Edits to a minibinder against an HTH gntR-type domain-containing protein

The target is an HTH gntR-type domain-containing protein from Rhodospirillales.

Target sequence: MLLRDTIYHAIRLSILRCVLRPGQELREQILADQYRVSRSPIRDALLRLERERLVTVLPRQGYLVNPVTLSDVMDIYGLRLAIEPACAAAAAAQTDAALRPLHSFRGWVNHATTLDALLEHNTALHNAIAGFSRNARVRTIGHDLVEQYDRLTRFAATAIGREDMLELGKEHDGIIDAILAHDAAGAAKCAALHVESSRGRVVAATRIAEGAAAG

Starting binder: DKKKKEDEEEFDKLLKKALEKAKKYESSIKILIKLKKEGGISDEELKERLKSIFSFIFVRMAPKMDKEEADKFWKMVEDKGLFDKFLKIFEKLN

Modelled complex:
């Protein structure tokens, strides 16, 4: 794989995983030094990310990782609400054998020792639930959606406390238990409540970040 | 022959370090591979997502290297197929 493509993929995932945080200033030379590469593949990657609306070019100042806006949050979470309850209901219709991997996700959030482990568990669980849909297009759309909101979940996690993390774990266990009980209506309801609670956490984090920027 | 053996040992050490860092993504990687096997995503889509994860791991390895080490590392990523061997290892784990 070409170096410029490797650098692009790496910076992109660093933004999506909030290693490079919303609103963070980026300098070509700093990234080049960190990655032990020249500035050229860094510049190419940042300009490509600007076309994807993940960064903004700041003349004479460098680049800015685009902030999380309330409009983006509402759009993404609206799509989550349209898709994820249906995915959970479809998962509940699967056989016990097909659902066996889901058992390993139960309770994991309550035993995660680091924030990063918790967030990777969240990503993996939502991808797994989407993957149980019998509709291949729903699986593809659901998987792409997880990538889009994973950044928002990680952003919110930097602003929320341990009590919200414990609530997240209970929400996940509720969805998993309904799926394993083959309760399609219950799984859809638990998924919808989880999406709404998660939106509230991201909206709260977004408002904190907007207040800090304005002040 | 001695230089070739040393280059292969260095490659294996880098591959091992990258695999160790990839452990926290193991569940996500396994799910993606399962999705591809069941037709939920294409081969191209699987490859693109694994490129993102592996590239992220590779750039986080680079700060620990001096310039000579980093030049060799990036050449191994491009020319020696470190990326393709990484993919093959995870395909076997499913």
């Amino acid at each position: 794989m070409l170096l410029r493509d490797t650098i692009y993929h790496a910076i992109r995932l660093s933004i999506l995983r909030c290693v490079l945080r919303p609103g963070q200033e980026l300098r070509e030379q700093i990234l080049a030094d960190q990655y032990r590469v020249s500035r050229s593949p860094i510049r190419d990657a940042l300009l490509r990310l600007e076309r994807e609306r993940l960064v903004t070019v700041l003349p004479r100042q460098g680049y800015l990782v685009n902030p999380v806006t309330l409009s983006d949050v509402m759009d993404i979470y609206g799509l989550r609400l349209a898709i994820e309850p249906a995915c959970a209901a479809a998962a509940a219709a699967q056989t016990d054998a097909a659902l066996r991997p889901l058992h390993s996700f139960r309770g994991w959030v309550n035993h995660a020792t680091t924030l990063d482990a918790l967030l990777e568990h969240n990503t993996a669980l939502h991808n797994a639930i989407a993957g149980f849909s019998r509709n291949a297009r729903v699986r593809t759309i659901g998987h792409d959606l997880v990538e889009q909101y994973d950044r928002l979940t990680r952003f919110a996690a930097t602003a929320i406390g341990r009590e919200d993390m414990l609530e997240l774990g209970k929400e996940h266990d509720g969805i998993i238990d309904a799926i394993l009980a083959h309760d399609a209506a219950g799984a859809a309801k638990c998924a919808a409540l989880h999406v709404e609670s998660s939106r509230g956490r991201v909206v709260a984090a977004t408002r904190i970040a907007e207040g800090a920027a304005a002040g | 022959d001695k230089k070739k053996k040393e280059d292969e040992e260095e490659f294996d050490k880098l591959l091992k370090k990258a695999l160790e860092k990839a452990k926290k993504y193991e569940s996500s990687i396994k799910i993606l591979i399962k999705l591809k096997k069941e037709g939920g995503i294409s081969d191209e889509e699987l490859k693109e997502r694994l490129k993102s994860i592996f590239s992220f791991i590779f750039v986080r390895m680079a700060p620990k290297m001096d310039k000579e080490e980093a030049d060799k590392f990036w050449k191994m990523v491009e020319d020696k197929g470190l990326f393709d061997k990484f993919l093959k290892i995870f395909e076997k784990l499913n």

All structures and effects here came from a prediction model, not from measurement, and real binding may differ.

The first mutant combined K51E, S55M and A62K in binder helix 2. In the starting design, the initial reference, K51 lay against target M1 and H9, S55 against T6, H9 and A10, and A62 against Y35 and R36. Predicted affinity fell sharply. No reliable complex emerged, so blame is uncertain, but methionine may have been too large for the space serine occupied.

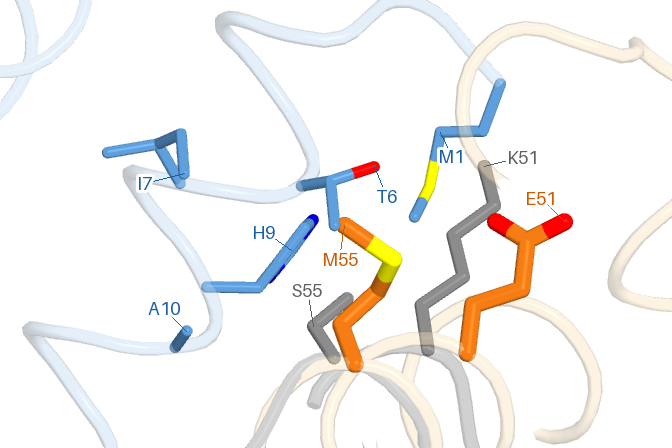
S55M and K51E overlaid on the reference pose near target M1, T6, H9 and A10, with old side chains gray, new ones orange and target residues blue. These views use one predicted model apiece and draw its polar contacts as dashes; the text follows the consensus of the predictions, so the two can differ.

Next came I31Y, M65W and W74M. I31 in helix 1 touched target A124, N127 and A128, and the backbone of loop residue M65 hydrogen-bonded to target R36. W74 in helix 3 covered target L3, T6 and V37 and hydrogen-bonded to the Y35 backbone. This mutant ranked far worse, with no dependable pose. Crowding at 31 or 65 and loss of the broad indole ring were all plausible causes.

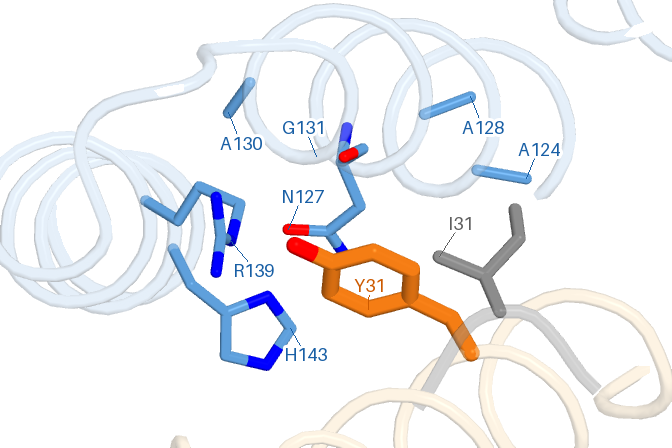
I31Y overlaid on the reference pose beside target A124, N127 and A128.

K51V, P63E and A70Q replaced the lysine beside target M1 and H9, a helix 2 proline touching target Q34 and bonding to R36 through its backbone, and a helix 3 alanine against R36. Computed binding went down. V51 and Q70 kept their partners, and E63 hydrogen-bonded to Q34 but lost the R36 bond. The binder also shifted, and the resulting loss of helix 1 contacts with target D116 and E120 may have outweighed the new ones.

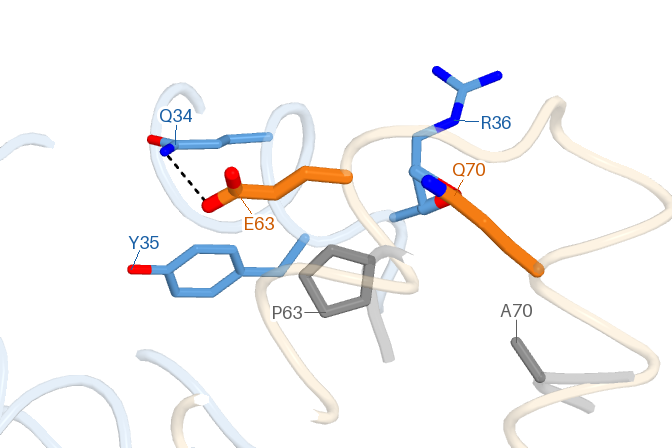
P63E and A70Q beside target Q34, Y35 and R36.

Another mutant carried L35V, I41V and M65L. L35 in helix 1 rested on target G131 and H143, loop residue I41 had no lasting partner, and M65 made its backbone bond to target R36. The set was predicted to impair binding severely. V35 only grazed the target, V41 reached H143, and L65 kept the bond. Binder I31 lost target A124 and N127 while gaining F105, so shortening 35 may have unsettled helix 1.

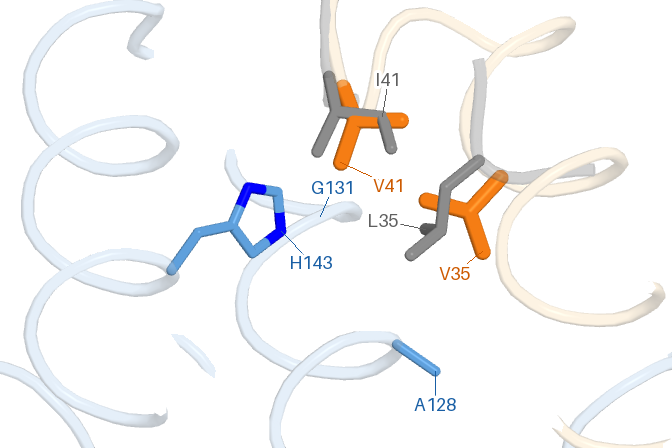
L35V and I41V near target A128, G131 and H143, with the old binder overlaid on the new pose.

G40R, K51D and S55A followed. Loop residue G40 had offered only a backbone hydrogen bond to target T140, while K51 and S55 faced the target's N-terminal stretch around H9. Predicted affinity rose, and this became the reference. R40 lay along target G131 and F132 and hydrogen-bonded to Q94 and the G131 backbone, its own backbone bonding to R139. D51 kept M1, and A55 kept T6, H9 and A10. Arginine's reach seemed the likeliest benefit, though no edit was tested alone.

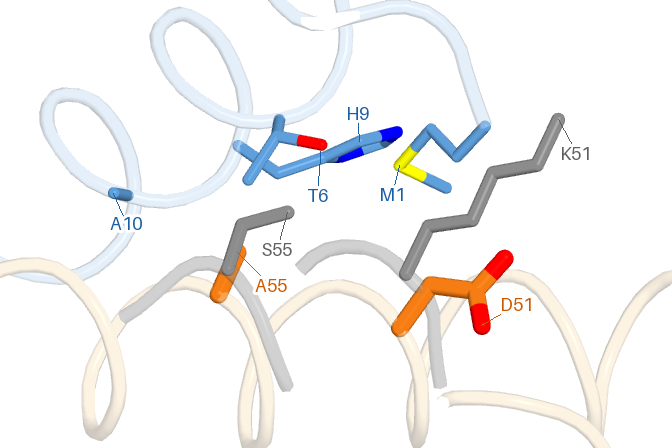
S55A and K51D beside target M1, T6, H9 and A10.

In helix 1, S27N and K34L altered a serine hydrogen-bonded to target H121 and a lysine lying on target P101. The mutant ranked about level with the reference and was not kept. N27 lost the bond and merely brushed target A124, while L34 still met P101. That suggested the bond was dispensable and the proline needed only some hydrocarbon against it.

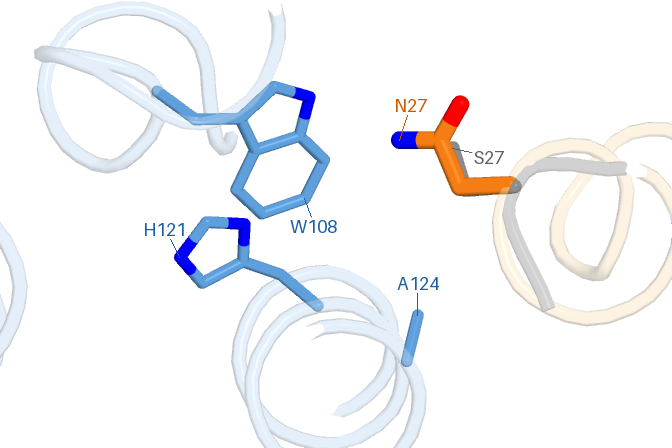
S27N near target W108, H121 and A124.

L35K, R49S and F56S were then applied. L35 by now only skimmed the target around G131. In helix 2, R49 lay on target H143 and formed a salt bridge with D144, and F56 covered target L13, S14 and V19. Computed binding dropped steeply. S49 lost contact, K35 and S56 made only glancing ones, and helix 1 lost some of its packing. Uncovering the hydrophobic L13 and V19 patch was probably part of the cost.

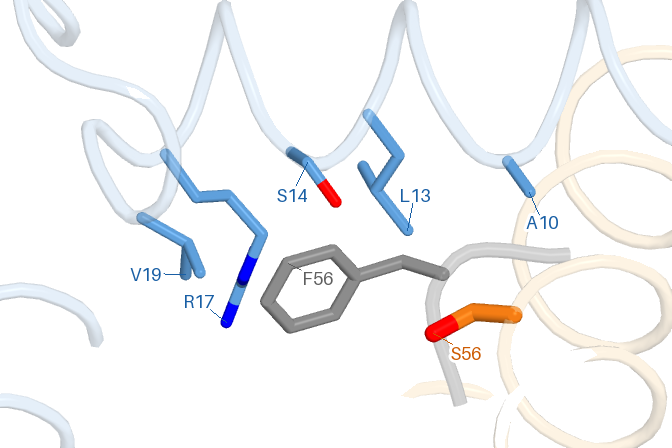
F56S facing target A10, L13, S14, R17 and V19.

The next edits were E45S, R49K and K80G. E45 in helix 2 grazed target T140, R49 engaged target H143 and D144, and K80 in helix 3 had no regular target contact. Predicted affinity held about steady, and the reference stayed. S45 and G80 made no lasting contact, and K49 only brushed target H143 and E147, so the salt bridge apparently contributed little.

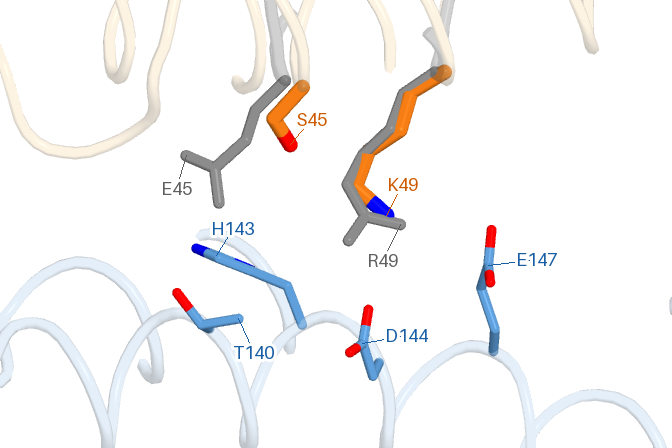
R49K and E45S near target T140, H143, D144 and E147.

E48F and P63M changed two helix 2 residues, a glutamate that just reached target H9 and a proline whose backbone bonded to target R36. The pair was predicted to boost binding and was carried forward as the new reference. F48 spread over target Y8, H9 and R12, while M63 kept the backbone bond and added packing on Q34 and Y35. Both put nonpolar surface against aromatic target residues, a likely reason for the gain, although their shares could not be separated.

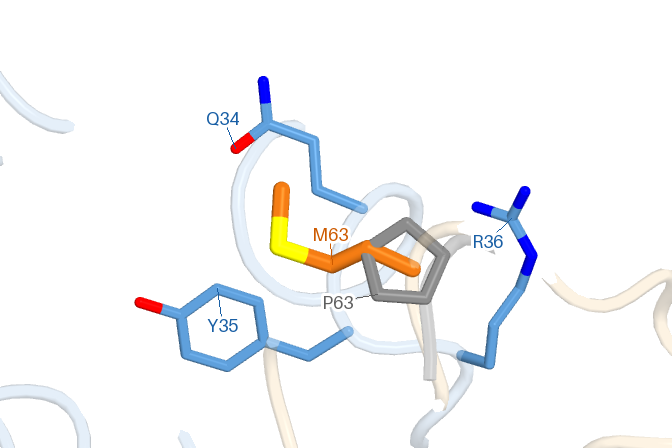
P63M beside target Q34, Y35 and R36.

E10M, R49K and W74F came next. E10 in helix 1 was off the interface, R49 met target H143 and E147, and W74 touched target L3, T6, I7 and V37 and bonded to the Y35 backbone. Computed binding was essentially unchanged, and the edits were dropped. K49 held a salt bridge to E147, and F74 retained L3 and V37 without the hydrogen bond. A smaller aromatic ring seemed sufficient there.

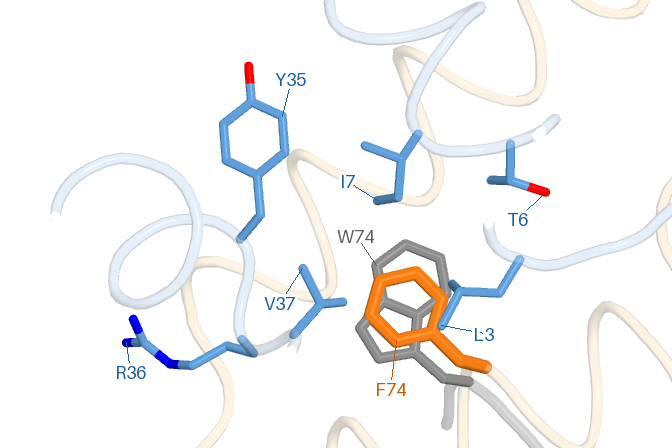
W74F among target L3, T6, I7, Y35 and V37.

I31A, A55V and D71E involved the isoleucine against target F105, N127 and A128, the alanine against target T6, H9 and A10, and a helix 3 aspartate at the fringe of target R36. The mutant ranked much worse and could not be placed reliably. Alanine may have left a hollow at 31, and valine, like methionine earlier, may have overfilled 55.

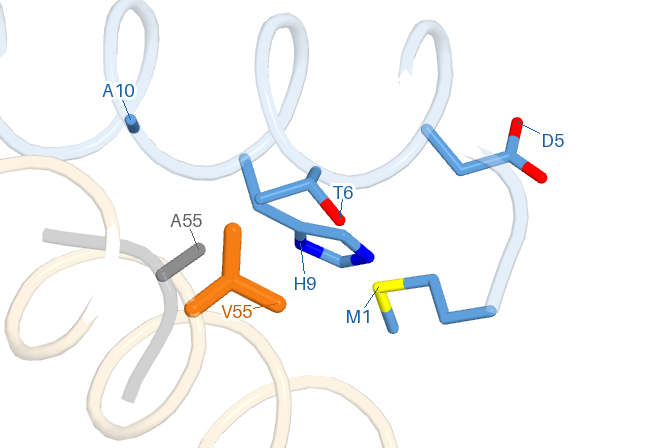
A55V overlaid on the reference pose near target T6, H9 and A10.

R40K and F56L replaced the arginine along target G131, F132 and R139 and the phenylalanine over target L13, S14 and V19. Together they were predicted to diminish binding. K40 preserved the hydrogen bonds but lost F132, and L56 reached only L13. Both substitutes covered less surface, suggesting that the flat guanidinium group, the aromatic ring or both mattered beyond simple charge or hydrophobicity.

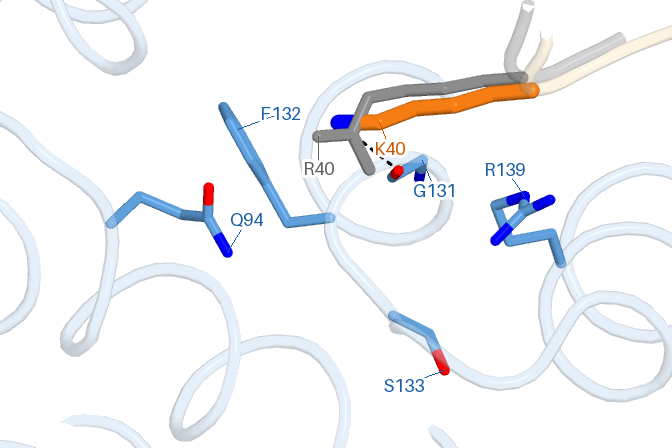
R40K near target G131, F132 and R139.

With L35N and R40V, the edits fell on a leucine touching target G131 and that same arginine. Predicted affinity fell. N35 hydrogen-bonded to target H143, and V40 lay against R139 and H143, leaving G131 and F132. Helix 1 also lost target P101 and F105. Removing the positive charge near target R139 brought no net gain, perhaps because arginine's contacts were worth more than the repulsion cost.

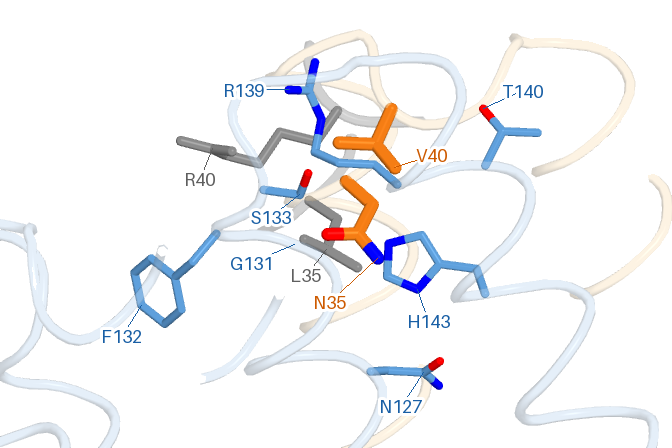
R40V and L35N near target G131, F132, R139 and H143.

K34Q and R49K acted on the lysine against target P101 and the arginine at target H143 and E147. The ranking hardly moved, and the reference was retained. Both new side chains made only faint contact with those partners, again suggesting that these positions carried little of the interface.

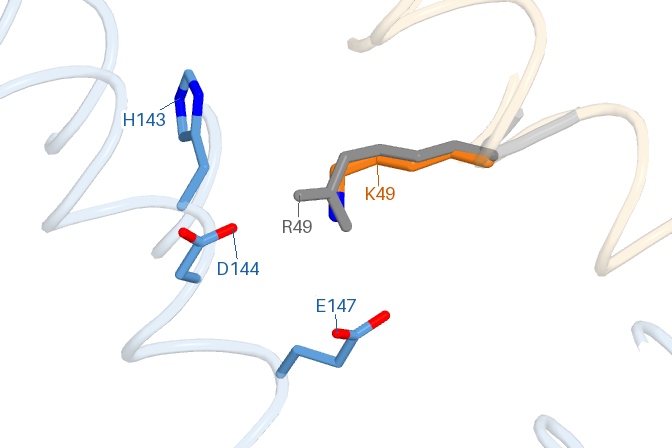
R49K near target H143, D144 and E147.

E45H and I53G changed helix 2 residues that lightly touched target H143 and L13, respectively. Computed binding went down a long way. H45 settled against H143 and G53 remained marginal, while binder K24 lost its salt bridge to target D116. These small changes did not explain so large a drop. Glycine may have destabilized the helix or the binder's core.

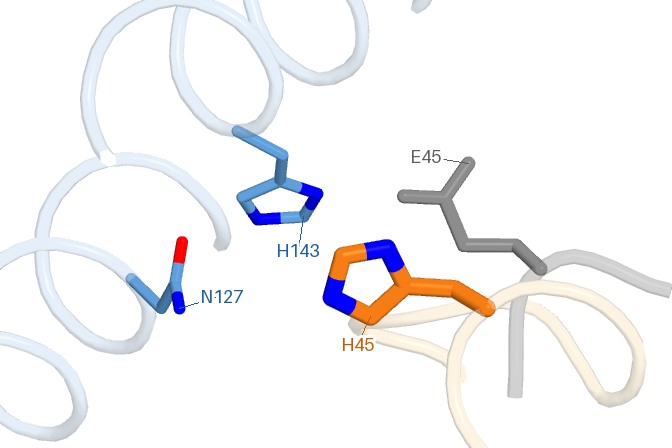
E45H near target N127 and H143.

Y25N and M65E removed a helix 1 tyrosine resting on target E120 and the loop methionine whose backbone bonded to target R36. This was predicted to impair binding greatly, and no trustworthy pose was found. Either polar replacement could have cost packing that held the binder in shape.

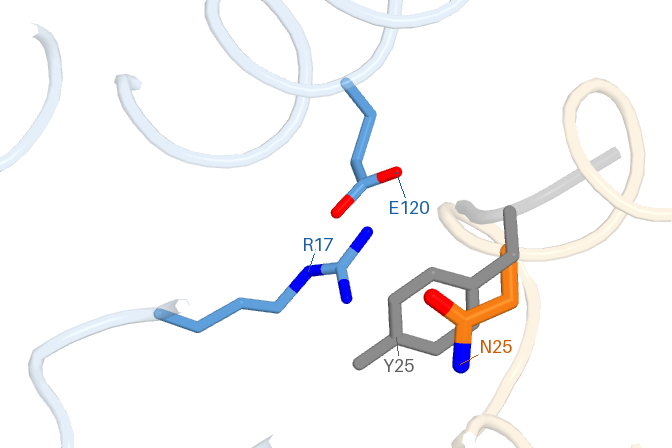
Y25N overlaid on the reference pose near target R17 and E120.

A62P and M65F paired that loop position with a helix 2 alanine now only skirting target Y35 and R36. Predicted affinity fell heavily, again without a credible complex. Proline lacks the backbone NH that a helix uses and may have distorted this end of helix 2, though F65 could equally have been responsible.

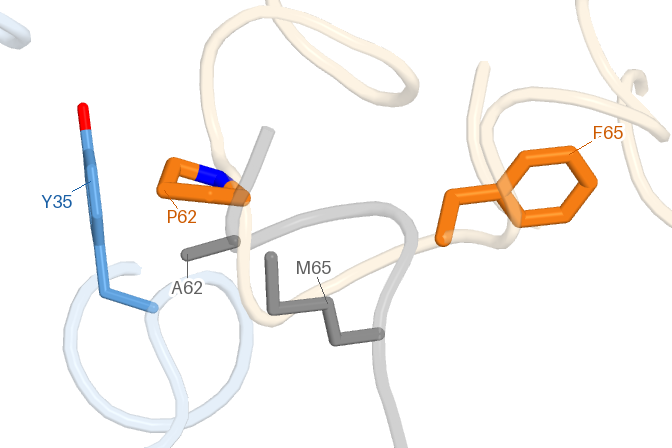
A62P and M65F near target Y35.

R60Y and M65N changed a helix 2 arginine at the edge of target V19 and, once more, the methionine bonded to target R36. The mutant ranked far worse, and its placement was uncertain. Every mutant altering M65 fared badly, hinting that its side chain supported the binder's fold, but it was never changed alone.

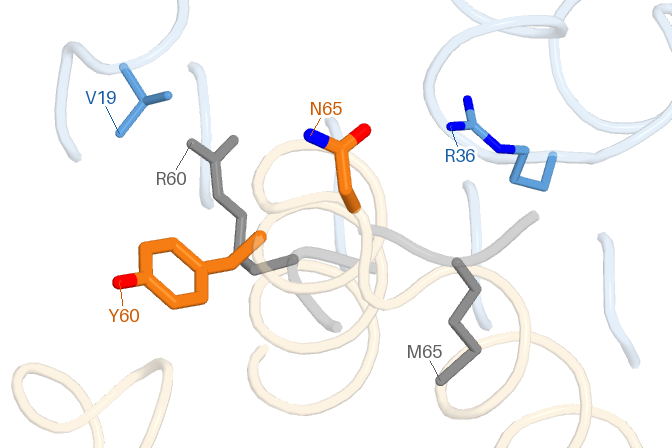
R60Y and M65N overlaid on the reference pose near target V19 and R36.

The best design overall carried G40R, E48F, K51D, S55A and P63M. It ranked far better than the start and had a confidently predicted interface.

Final binder: DKKKKEDEEEFDKLLKKALEKAKKYESSIKILIKLKKEGRISDEELKFRLDSIFAFIFVRMAMKMDKEEADKFWKMVEDKGLFDKFLKIFEKLN

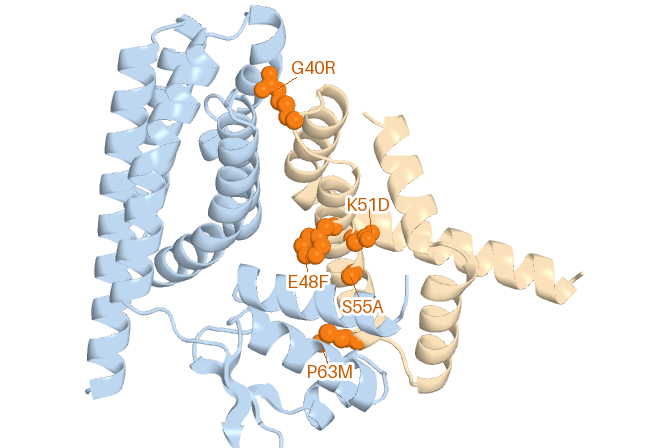
The whole final complex, with the target pale blue, the binder pale orange and side chains that differ from the start as orange spheres.

For this target, the predictions favored a binder helix lying closely along the N-terminal region. That meant an aromatic at binder 48 over target Y8, H9 and R12, a small residue at 55 against T6, H9 and A10, and phenylalanine at 56 over L13 and V19. Methionine suited binder 63 beside target Q34 and Y35, with the backbones of 63 and 65 bonding to R36, and either tryptophan or phenylalanine served at 74 against L3 and V37.

On the other patch, the predictions favored isoleucine at binder 31 against target F105, N127 and A128, leucine at 35 near G131, and arginine at 40 reaching G131 and F132. Binder K24, Y25 and S28 met target D116 and E120. Binder positions 27 and 34 tolerated the changes tried, and 49 accepted lysine.

The predictions argued against bulk at 55, smaller residues at 40 or 56, glycine at 53, proline at 62, and replacing I31, L35 or M65. Because edits always came in groups, each of these preferences remains an inference.